Engineer: The target is a GNAT family protein from Campylobacterales: MILENEIIQLRPYILEKDNLILKKQYLDWIQYYENIEYINSVSLLINDDVNFIENSFNRFTAKNSQGFFIYHKDSKKFVGTVKLDKIDFFRKQGEFGIMIAEKDFKNKNIGTFSMELILNYTFKILGLHRIWGGTAQNNIGMQKLFKKFGFKEEGRQRESIYVNGVYQDGFLYGLLKKEWEKN

The starting minibinder is: MRSFRIRLSKEEAKRLLKYAKKYGPLEFILSNMKPSEDGKEVILYLHDEDFKNEELSIAINQVFREFVQQ

Here is the predicted structure of the unmutated complex.
């Protein structure tokens, strides 16, 4: 089951489990992404490429954590990931995460299209009550994306993010189903 | 009005129809399914108004849990 519009597909990780080229590309993305924005803690855990990929697929095909690869239809390229993590079926909430890893696609509204599809998945398919997410203080693009979809700032975690030898605050955002329905 | 599409394998589509027959909304799902261009998949076209009740969400979620979770 693939979520799509005219521009992109969100392809569940389970559909790509045998896609060795994409798995290699994913490893390259997390190393490249870390060098630019998040190089410290995750890179220290990636000392076994096979175990990392297997752990990622096991996690993001589970009941409480769903991962999607972002596929750009016109270029026929995978360009990143979208995740709905820490799904709490009792409180009906989940954590949004996105990585647009391909540089040429960071200014092509891929984040907007991905958020549209994942909000439909969250609120209409899963029937969740709320979605939340966090981003770094210096990630202005992600902050703008949250605000574009009517997310409200819910907190500031002082120096909770360590990137390029510098501590930064983490910003928390949330969106309620009833707020999304009014937009 | 927000709209989106769900692309299904033929097996996923058959299972969706089975759940929709048991729980509703079978007639809606049948009216909004189209074959993909290559005929190998099925596309379900959806709009915000289609989710006025929980029956559609329940049927789609059951298929999702069966085919996209371990």
């Amino acid at each position: 089951m693939i979520l799509e519009n005219e521009i992109i597909q969100l392809r569940p990780y389970i559909l790509e489990k045998d896609n060795l080229i994409l798995k290699k590309q994913y490893l390259d993305w997390i190393q490249y992404y870390e060098n630019i924005e998040y190089i410290n803690s995750v890179s220290l855990l990636i000392n076994d490429d096979v175990n990392f990929i297997e752990n990622s697929f096991n996690r993001f095909t589970a009941k409480n954590s769903q991962g999607f690869f972002i596929y750009h239809k016109d270029s026929k390229k995978f360009v990143g990931t979208v995740k709905l993590d820490k799904i709490d079926f009792f409180r009906k909430q989940g954590e949004f995460g996105i990585m647009i890893a391909e540089k040429d696609f960071k200014n092509k509204n891929i984040g907007t299209f991905s958020m549209e599809l994942i909000l439909n998945y969250t609120f209409k398919i899963l029937g969740l009550h709320r979605i939340w997410g966090g981003t770094a203080q210096n990630n202005i693009g992600m902050q703008k994306l949250f605000k574009k979809f009517g997310f409200k700032e819910e907190g500031r975690q002082r120096e909770s993010i360590y990137v390029n030898g510098v501590y930064q605050d983490g910003f928390l955002y949330g969106l309620l189903k009833k707020e999304w329905e009014k937009n | 009005m927000r709209s989106f599409r769900i692309r299904l394998s033929k097996e996923e589509a058959k299972r969706l129809l089975k759940y929709a027959k048991k729980y509703g909304p079978l007639e809606f799902i049948l009216s909004n399914m189209k074959p993909s261009e290559d005929g190998k998949e099925v596309i379900l076209y959806l709009h915000d108004e289609d989710f006025k009740n929980e029956e559609l969400s329940i049927a789609i979620n059951q298929v999702f849990r069966e085919f996209v979770q371990q």

Analyst: All structures and binding outcomes here come from computational prediction rather than measurement.

Engineer: Does Q70E make the binder less sticky toward the target?

Analyst: Yes, it is predicted to be less sticky. The binder's terminal Q70 touches target I14 and hydrogen-bonds with target T61. With glutamate, no reliable pose emerges, perhaps because the amide's hydrogen-bond donor is replaced by a charge.

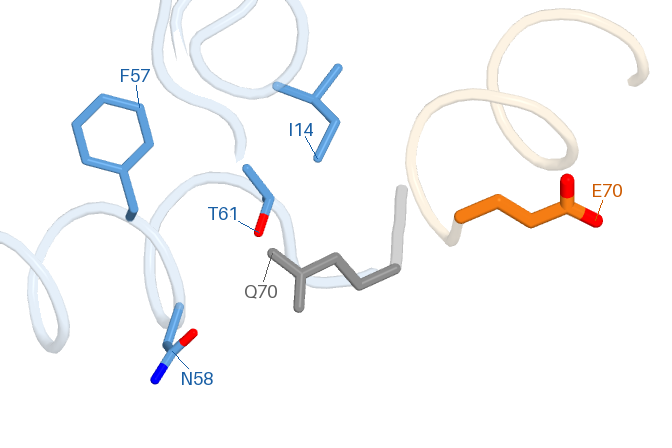
Q70E overlaid near target I14 and T61, with the old side chain gray, the new one orange and target residues blue. The close-ups each come from a single predicted structure, whose polar contacts are dashed; the text follows the consensus of the predictions, so the two can differ.

Engineer: What's the verdict on F64Y?

Analyst: Unfavourable, with weaker predicted binding. Binder F64, on helix 4, rests against target M1, Q66, F68 and Y121. The mutant's placement is uncertain; a hydroxyl may fit poorly in such largely nonpolar surroundings.

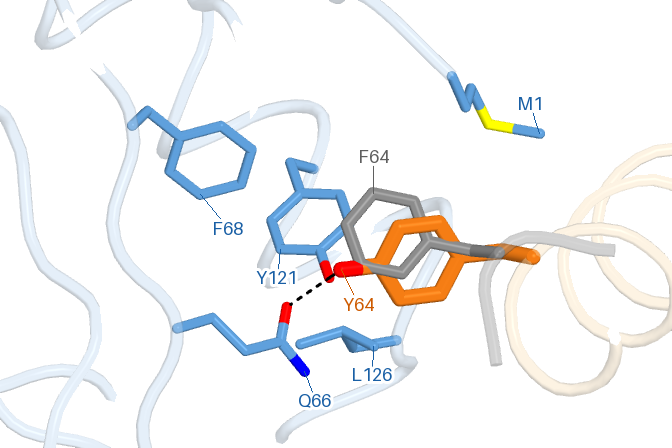
F64Y with target M1, Q66, F68 and Y121.

Engineer: Would dropping Q70D mean missing a better binder?

Analyst: No, predicted binding declines. Aspartate is charged and shorter than glutamine, and no dependable pose remains to preserve the contacts with target I14 and T61.

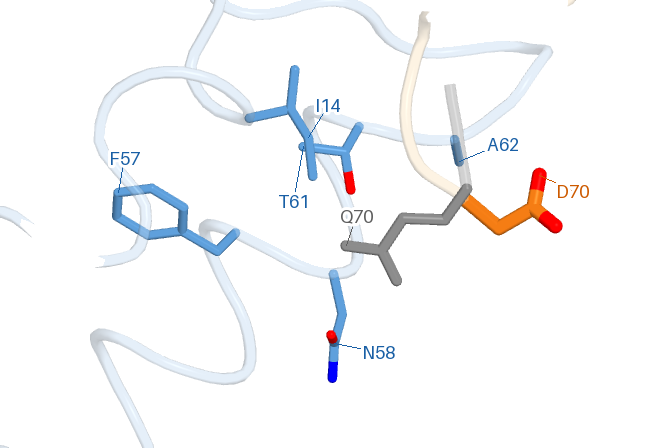
Q70D overlaid near target I14 and T61.

Engineer: Is binding preserved with I6D?

Analyst: No, it is predicted to fall sharply. Binder I6, on strand 1, lies against target M1. The mutant has no trustworthy pose, plausibly because a carboxylate is costly to bury beside methionine.

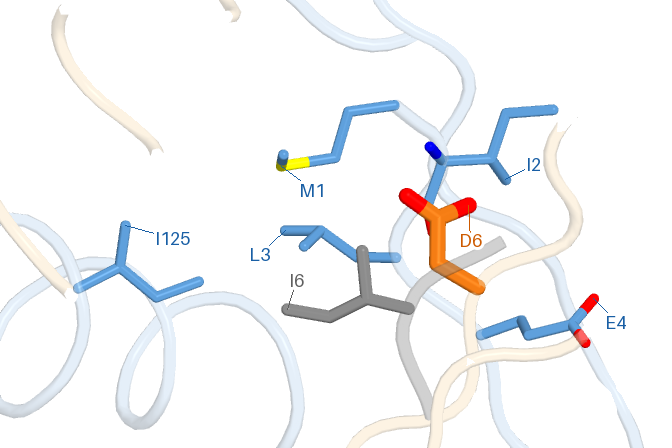
I6D overlaid near target M1, L3 and I125.

Engineer: Claim: F4I binds better than the incumbent. Agree or disagree?

Analyst: Disagree; it is predicted to bind worse. Binder F4, also on strand 1, leans on target N120. Isoleucine leaves the docking uncertain, suggesting that hydrophobicity alone cannot replace the broad ring.

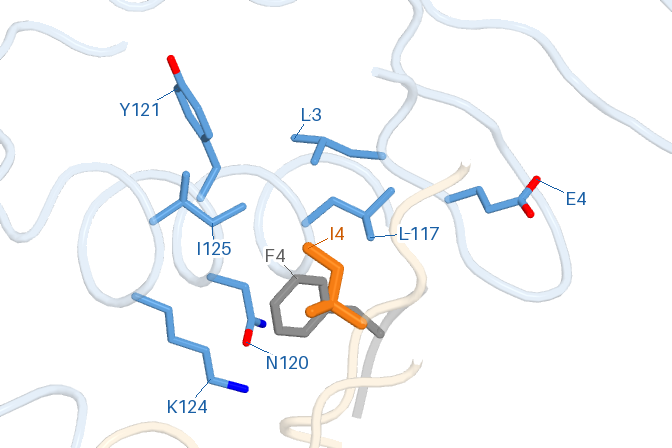
F4I with target L117, N120 and I125.

Engineer: Where does F4H stand relative to the incumbent?

Analyst: Behind it in predicted binding, again without a credible pose. Histidine keeps a ring to offer target N120, but probably one too small and polar. The starting design remains the incumbent.

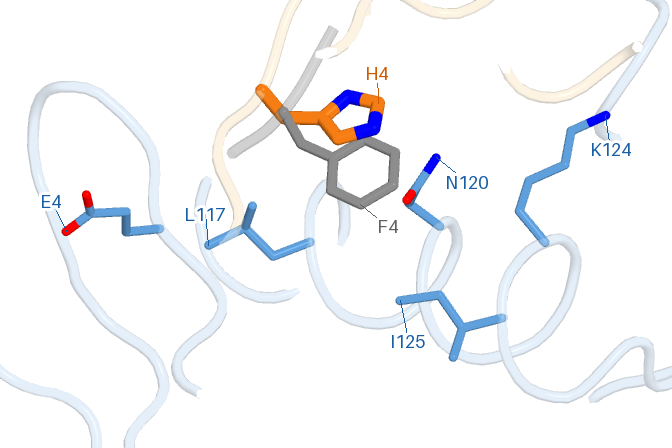
F4H with target L117, N120 and I125.

Engineer: Does R65I make the binder less sticky?

Analyst: No, it is predicted to be much stickier, and becomes the incumbent. Binder R65, on helix 4, sits near the like-charged target K63, whereas isoleucine nestles against target F89 and L126. Trading repulsion for hydrophobic contact likely helps.

The pose also shifts. Binder R2 gains a salt bridge with target E116, and binder F4 reaches target L117 and I125, although binder S57 loses its hydrogen bond to the backbone of target K124.

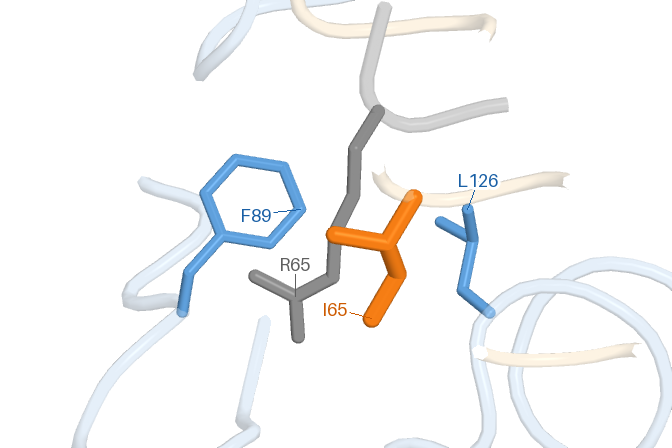
R65I with target F89 and L126.

Engineer: What's the verdict on Q70D in this background?

Analyst: Very unfavourable, with far weaker predicted binding and no reliable pose. Binder Q70 now only grazes target K63, so its contacts don't explain the size of the loss.

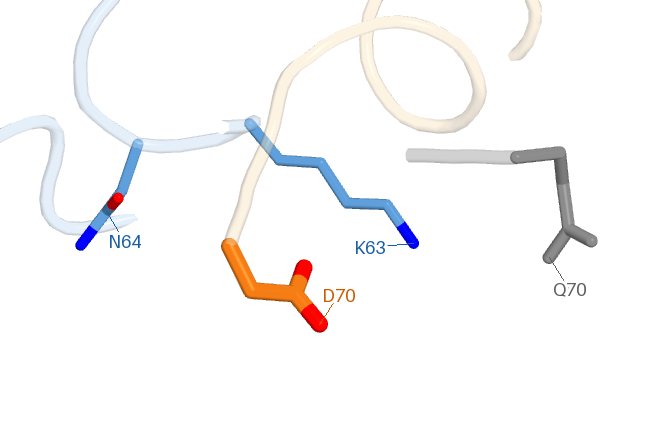
Q70D overlaid near target K63 and N64.

Engineer: I'm tempted to drop I65K. Would I miss a better binder?

Analyst: No, predicted binding declines steeply. Lysine gives up isoleucine's hold on target F89 and L126 and finds no lasting partner. The pose moves, and binder R2 loses its salt bridge to target E116. Like arginine, lysine seems ill suited to this nonpolar patch.

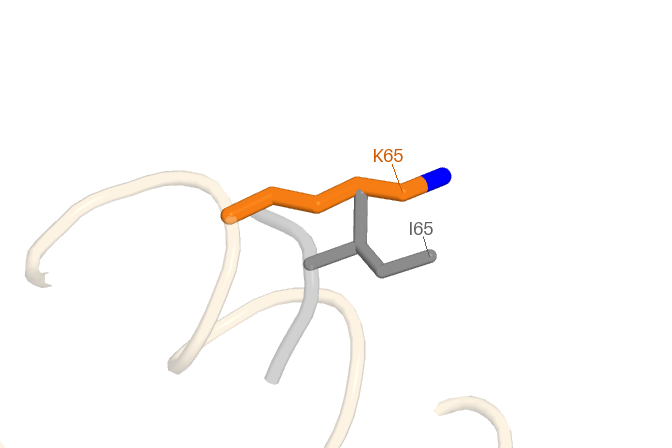
I65K, with no target residue close enough to draw.

Engineer: Is binding preserved with I65G?

Analyst: No, it is greatly reduced in the prediction, and the placement becomes uncertain. Glycine has no side chain to cover target F89 and L126 and may loosen the helix. Simply removing the positive charge appears insufficient.

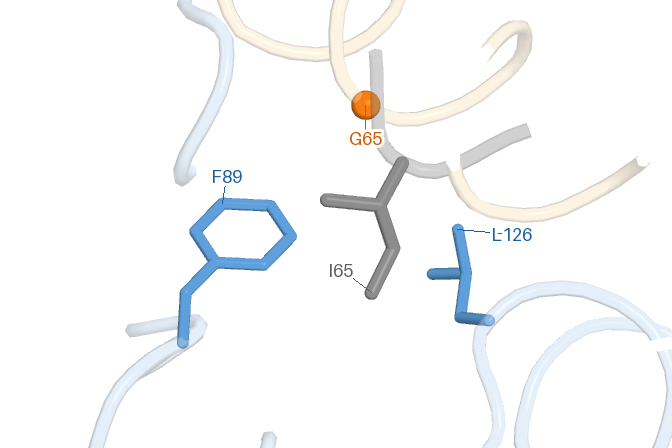
I65G overlaid near target F89 and L126.

Engineer: Claim: D48E beats the incumbent. Agree?

Analyst: Disagree; it is predicted to bind far worse. Binder D48, on helix 3, forms a salt bridge with target K124. Glutamate keeps the charge yet yields no convincing pose, so its extra length may spoil the geometry.

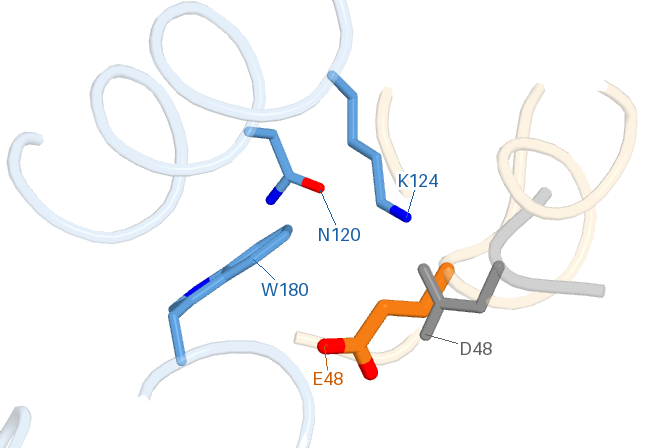
D48E with target N120, K124 and W180.

Engineer: Where does F4Y stand?

Analyst: Far behind the incumbent in predicted binding, with uncertain docking. Binder F4 now fits among target L117, N120 and I125, where an added hydroxyl may be crowded or lack a partner.

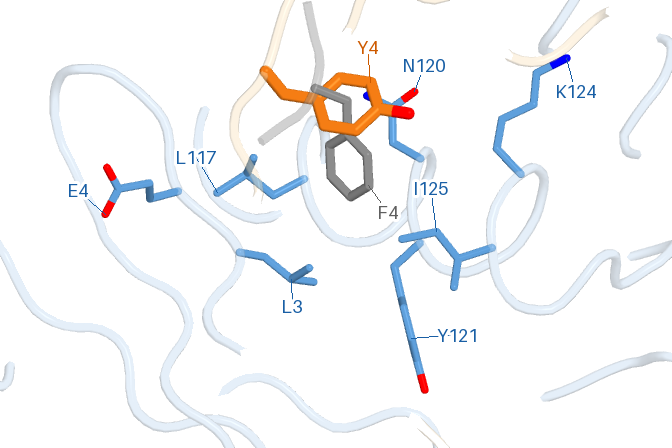
F4Y with target L117, N120 and I125.

Engineer: Is I65D less sticky?

Analyst: Yes, much less, according to the prediction. Aspartate makes a salt bridge with target K63 but abandons target F89 and L126. In the shifted pose, binder R2 swaps target E116 for target W180 and N183. The charge pair apparently cannot repay the lost hydrophobic contact.

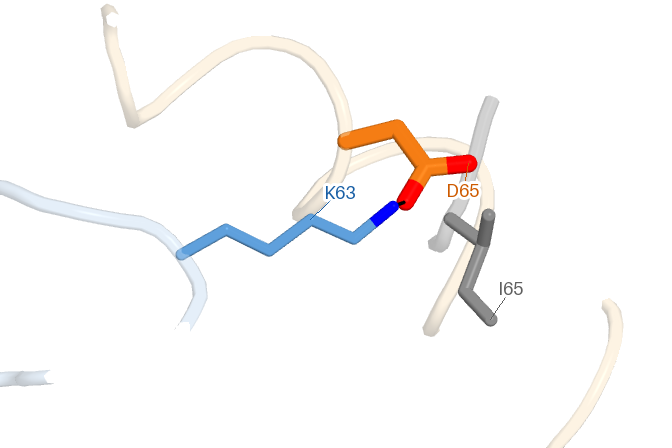
I65D with target K63.

Engineer: What's the verdict on I6V/F51D?

Analyst: Unfavourable; predicted binding weakens. At binder position 6, the smaller valine keeps target M1 but loses target I125. On helix 3, binder F51's contact with target K124 becomes a salt bridge from aspartate. Binder N61 also loses its hydrogen bonds to the backbone of target K124 and I125. Neither change can be blamed individually.

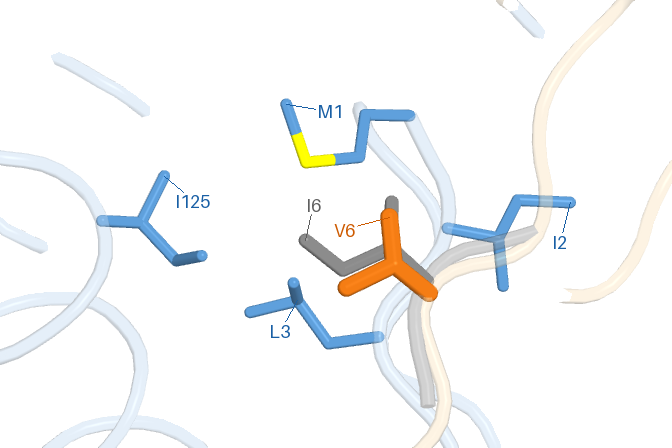
I6V with target M1, L3 and I125.

Engineer: Would dropping S57A/I58L mean missing a better binder?

Analyst: Yes, keep it; it is predicted to bind better and becomes the incumbent. Neither helix 4 position touches the target consistently, before or after, though binder F4 gains contact with target L3. Alanine and leucine favor helices, so the benefit may be indirect, but their contributions can't be separated.

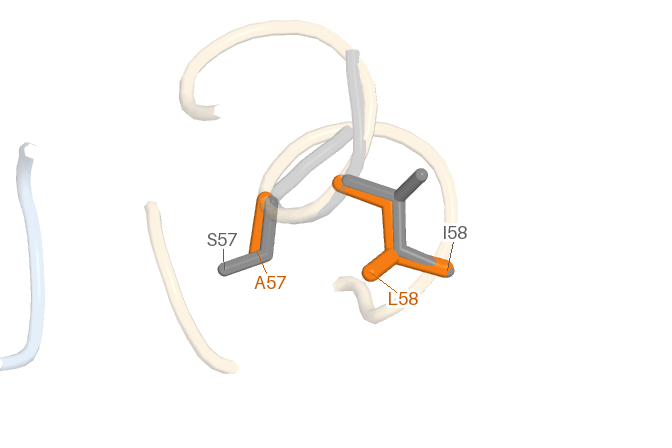
S57A/I58L, with no target residue close enough to draw.

Engineer: Is binding preserved with Q69E?

Analyst: No, a large reduction is predicted. Binder Q69, late in helix 4, touches target F89 and hydrogen-bonds through its backbone to target K63. Glutamate merely rests against K63, and binder V68 and N61 lose contact with target F89 and L126, respectively. The charge may draw the helix off that patch.

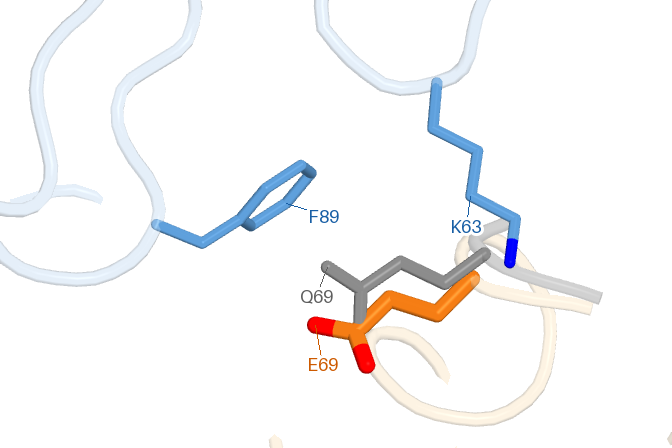
Q69E with target K63 and F89.

Engineer: Claim: F4I/E11D is the better binder. Agree?

Analyst: Disagree; its predicted binding is worse. At binder position 4, isoleucine retains target N120 and I125 but loses target L3 and L117. Binder position 11, on helix 1, has no persistent target contact either way. Losing the ring is the likelier cause, given F4I's earlier result, though this mutant doesn't isolate it.

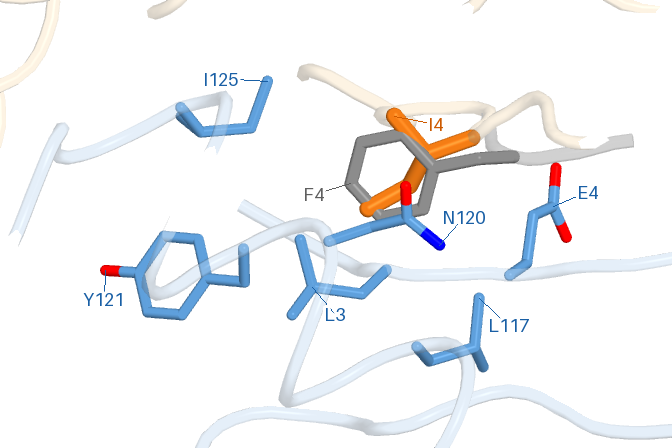
F4I with target L3, L117, N120 and I125.

Engineer: Where does L46F stand?

Analyst: Ahead in predicted binding, so it becomes the incumbent. Binder L46, on strand 3, only brushes target I125, while phenylalanine sits firmly against it. Binder I6 also gains contact with target L3. The larger ring probably fills spare room at the interface.

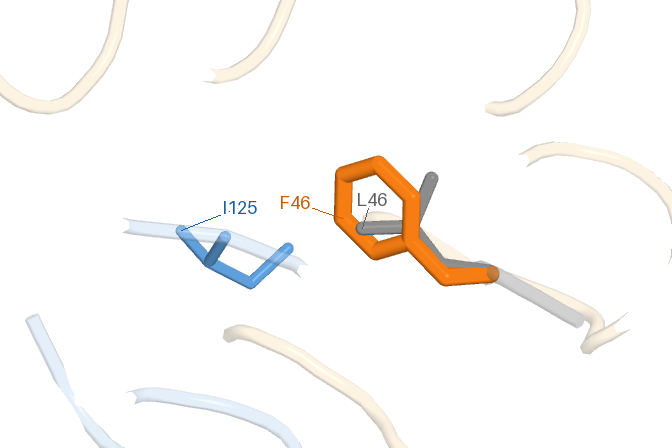
L46F with target I125.

Engineer: Which design is best overall?

Analyst: The one carrying L46F/S57A/I58L/R65I, with a confidently modelled interface and far better predicted binding than the start: MRSFRIRLSKEEAKRLLKYAKKYGPLEFILSNMKPSEDGKEVILYFHDEDFKNEELALAINQVFIEFVQQ

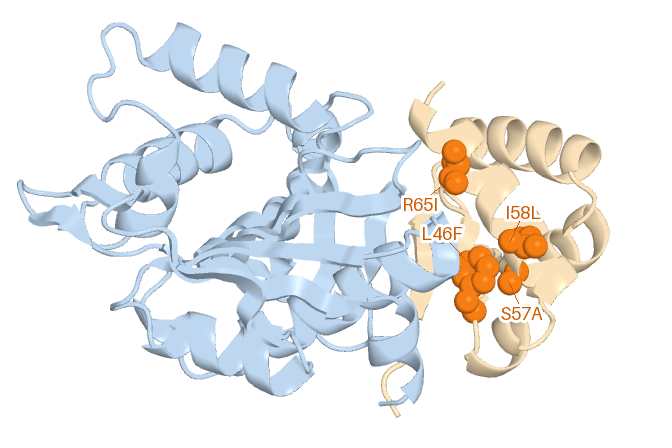
The final complex, with the target pale blue, the binder pale orange and side chains differing from the start as orange spheres.

Engineer: So what does this target want from a binder?

Analyst: The predictions favor close hydrophobic coverage of two neighbouring areas. Around target M1, L3, L117 and I125, that means phenylalanine at binder positions 4, 46 and 64 and isoleucine at 6. Over target F89 and L126, it means isoleucine at 65, supported by binder V68 and an uncharged Q69. The helix-friendly A57/L58 pair is favored too.

Polar contacts complete the modelled interface. Binder R5 and R7 pair backbones with target E4 and I2, and binder N61 hydrogen-bonds to the backbone of target K124 and I125. Binder R2, R7 and D48 form salt bridges with target E116, E4 and K124, respectively.

The predictions disfavor charge or glycine at binder position 65, acids at 6, 69 and 70, tyrosine at 4 or 64, smaller side chains at 4, and a longer acid at 48. They also argue against giving up hydrophobic contact to gain a salt bridge.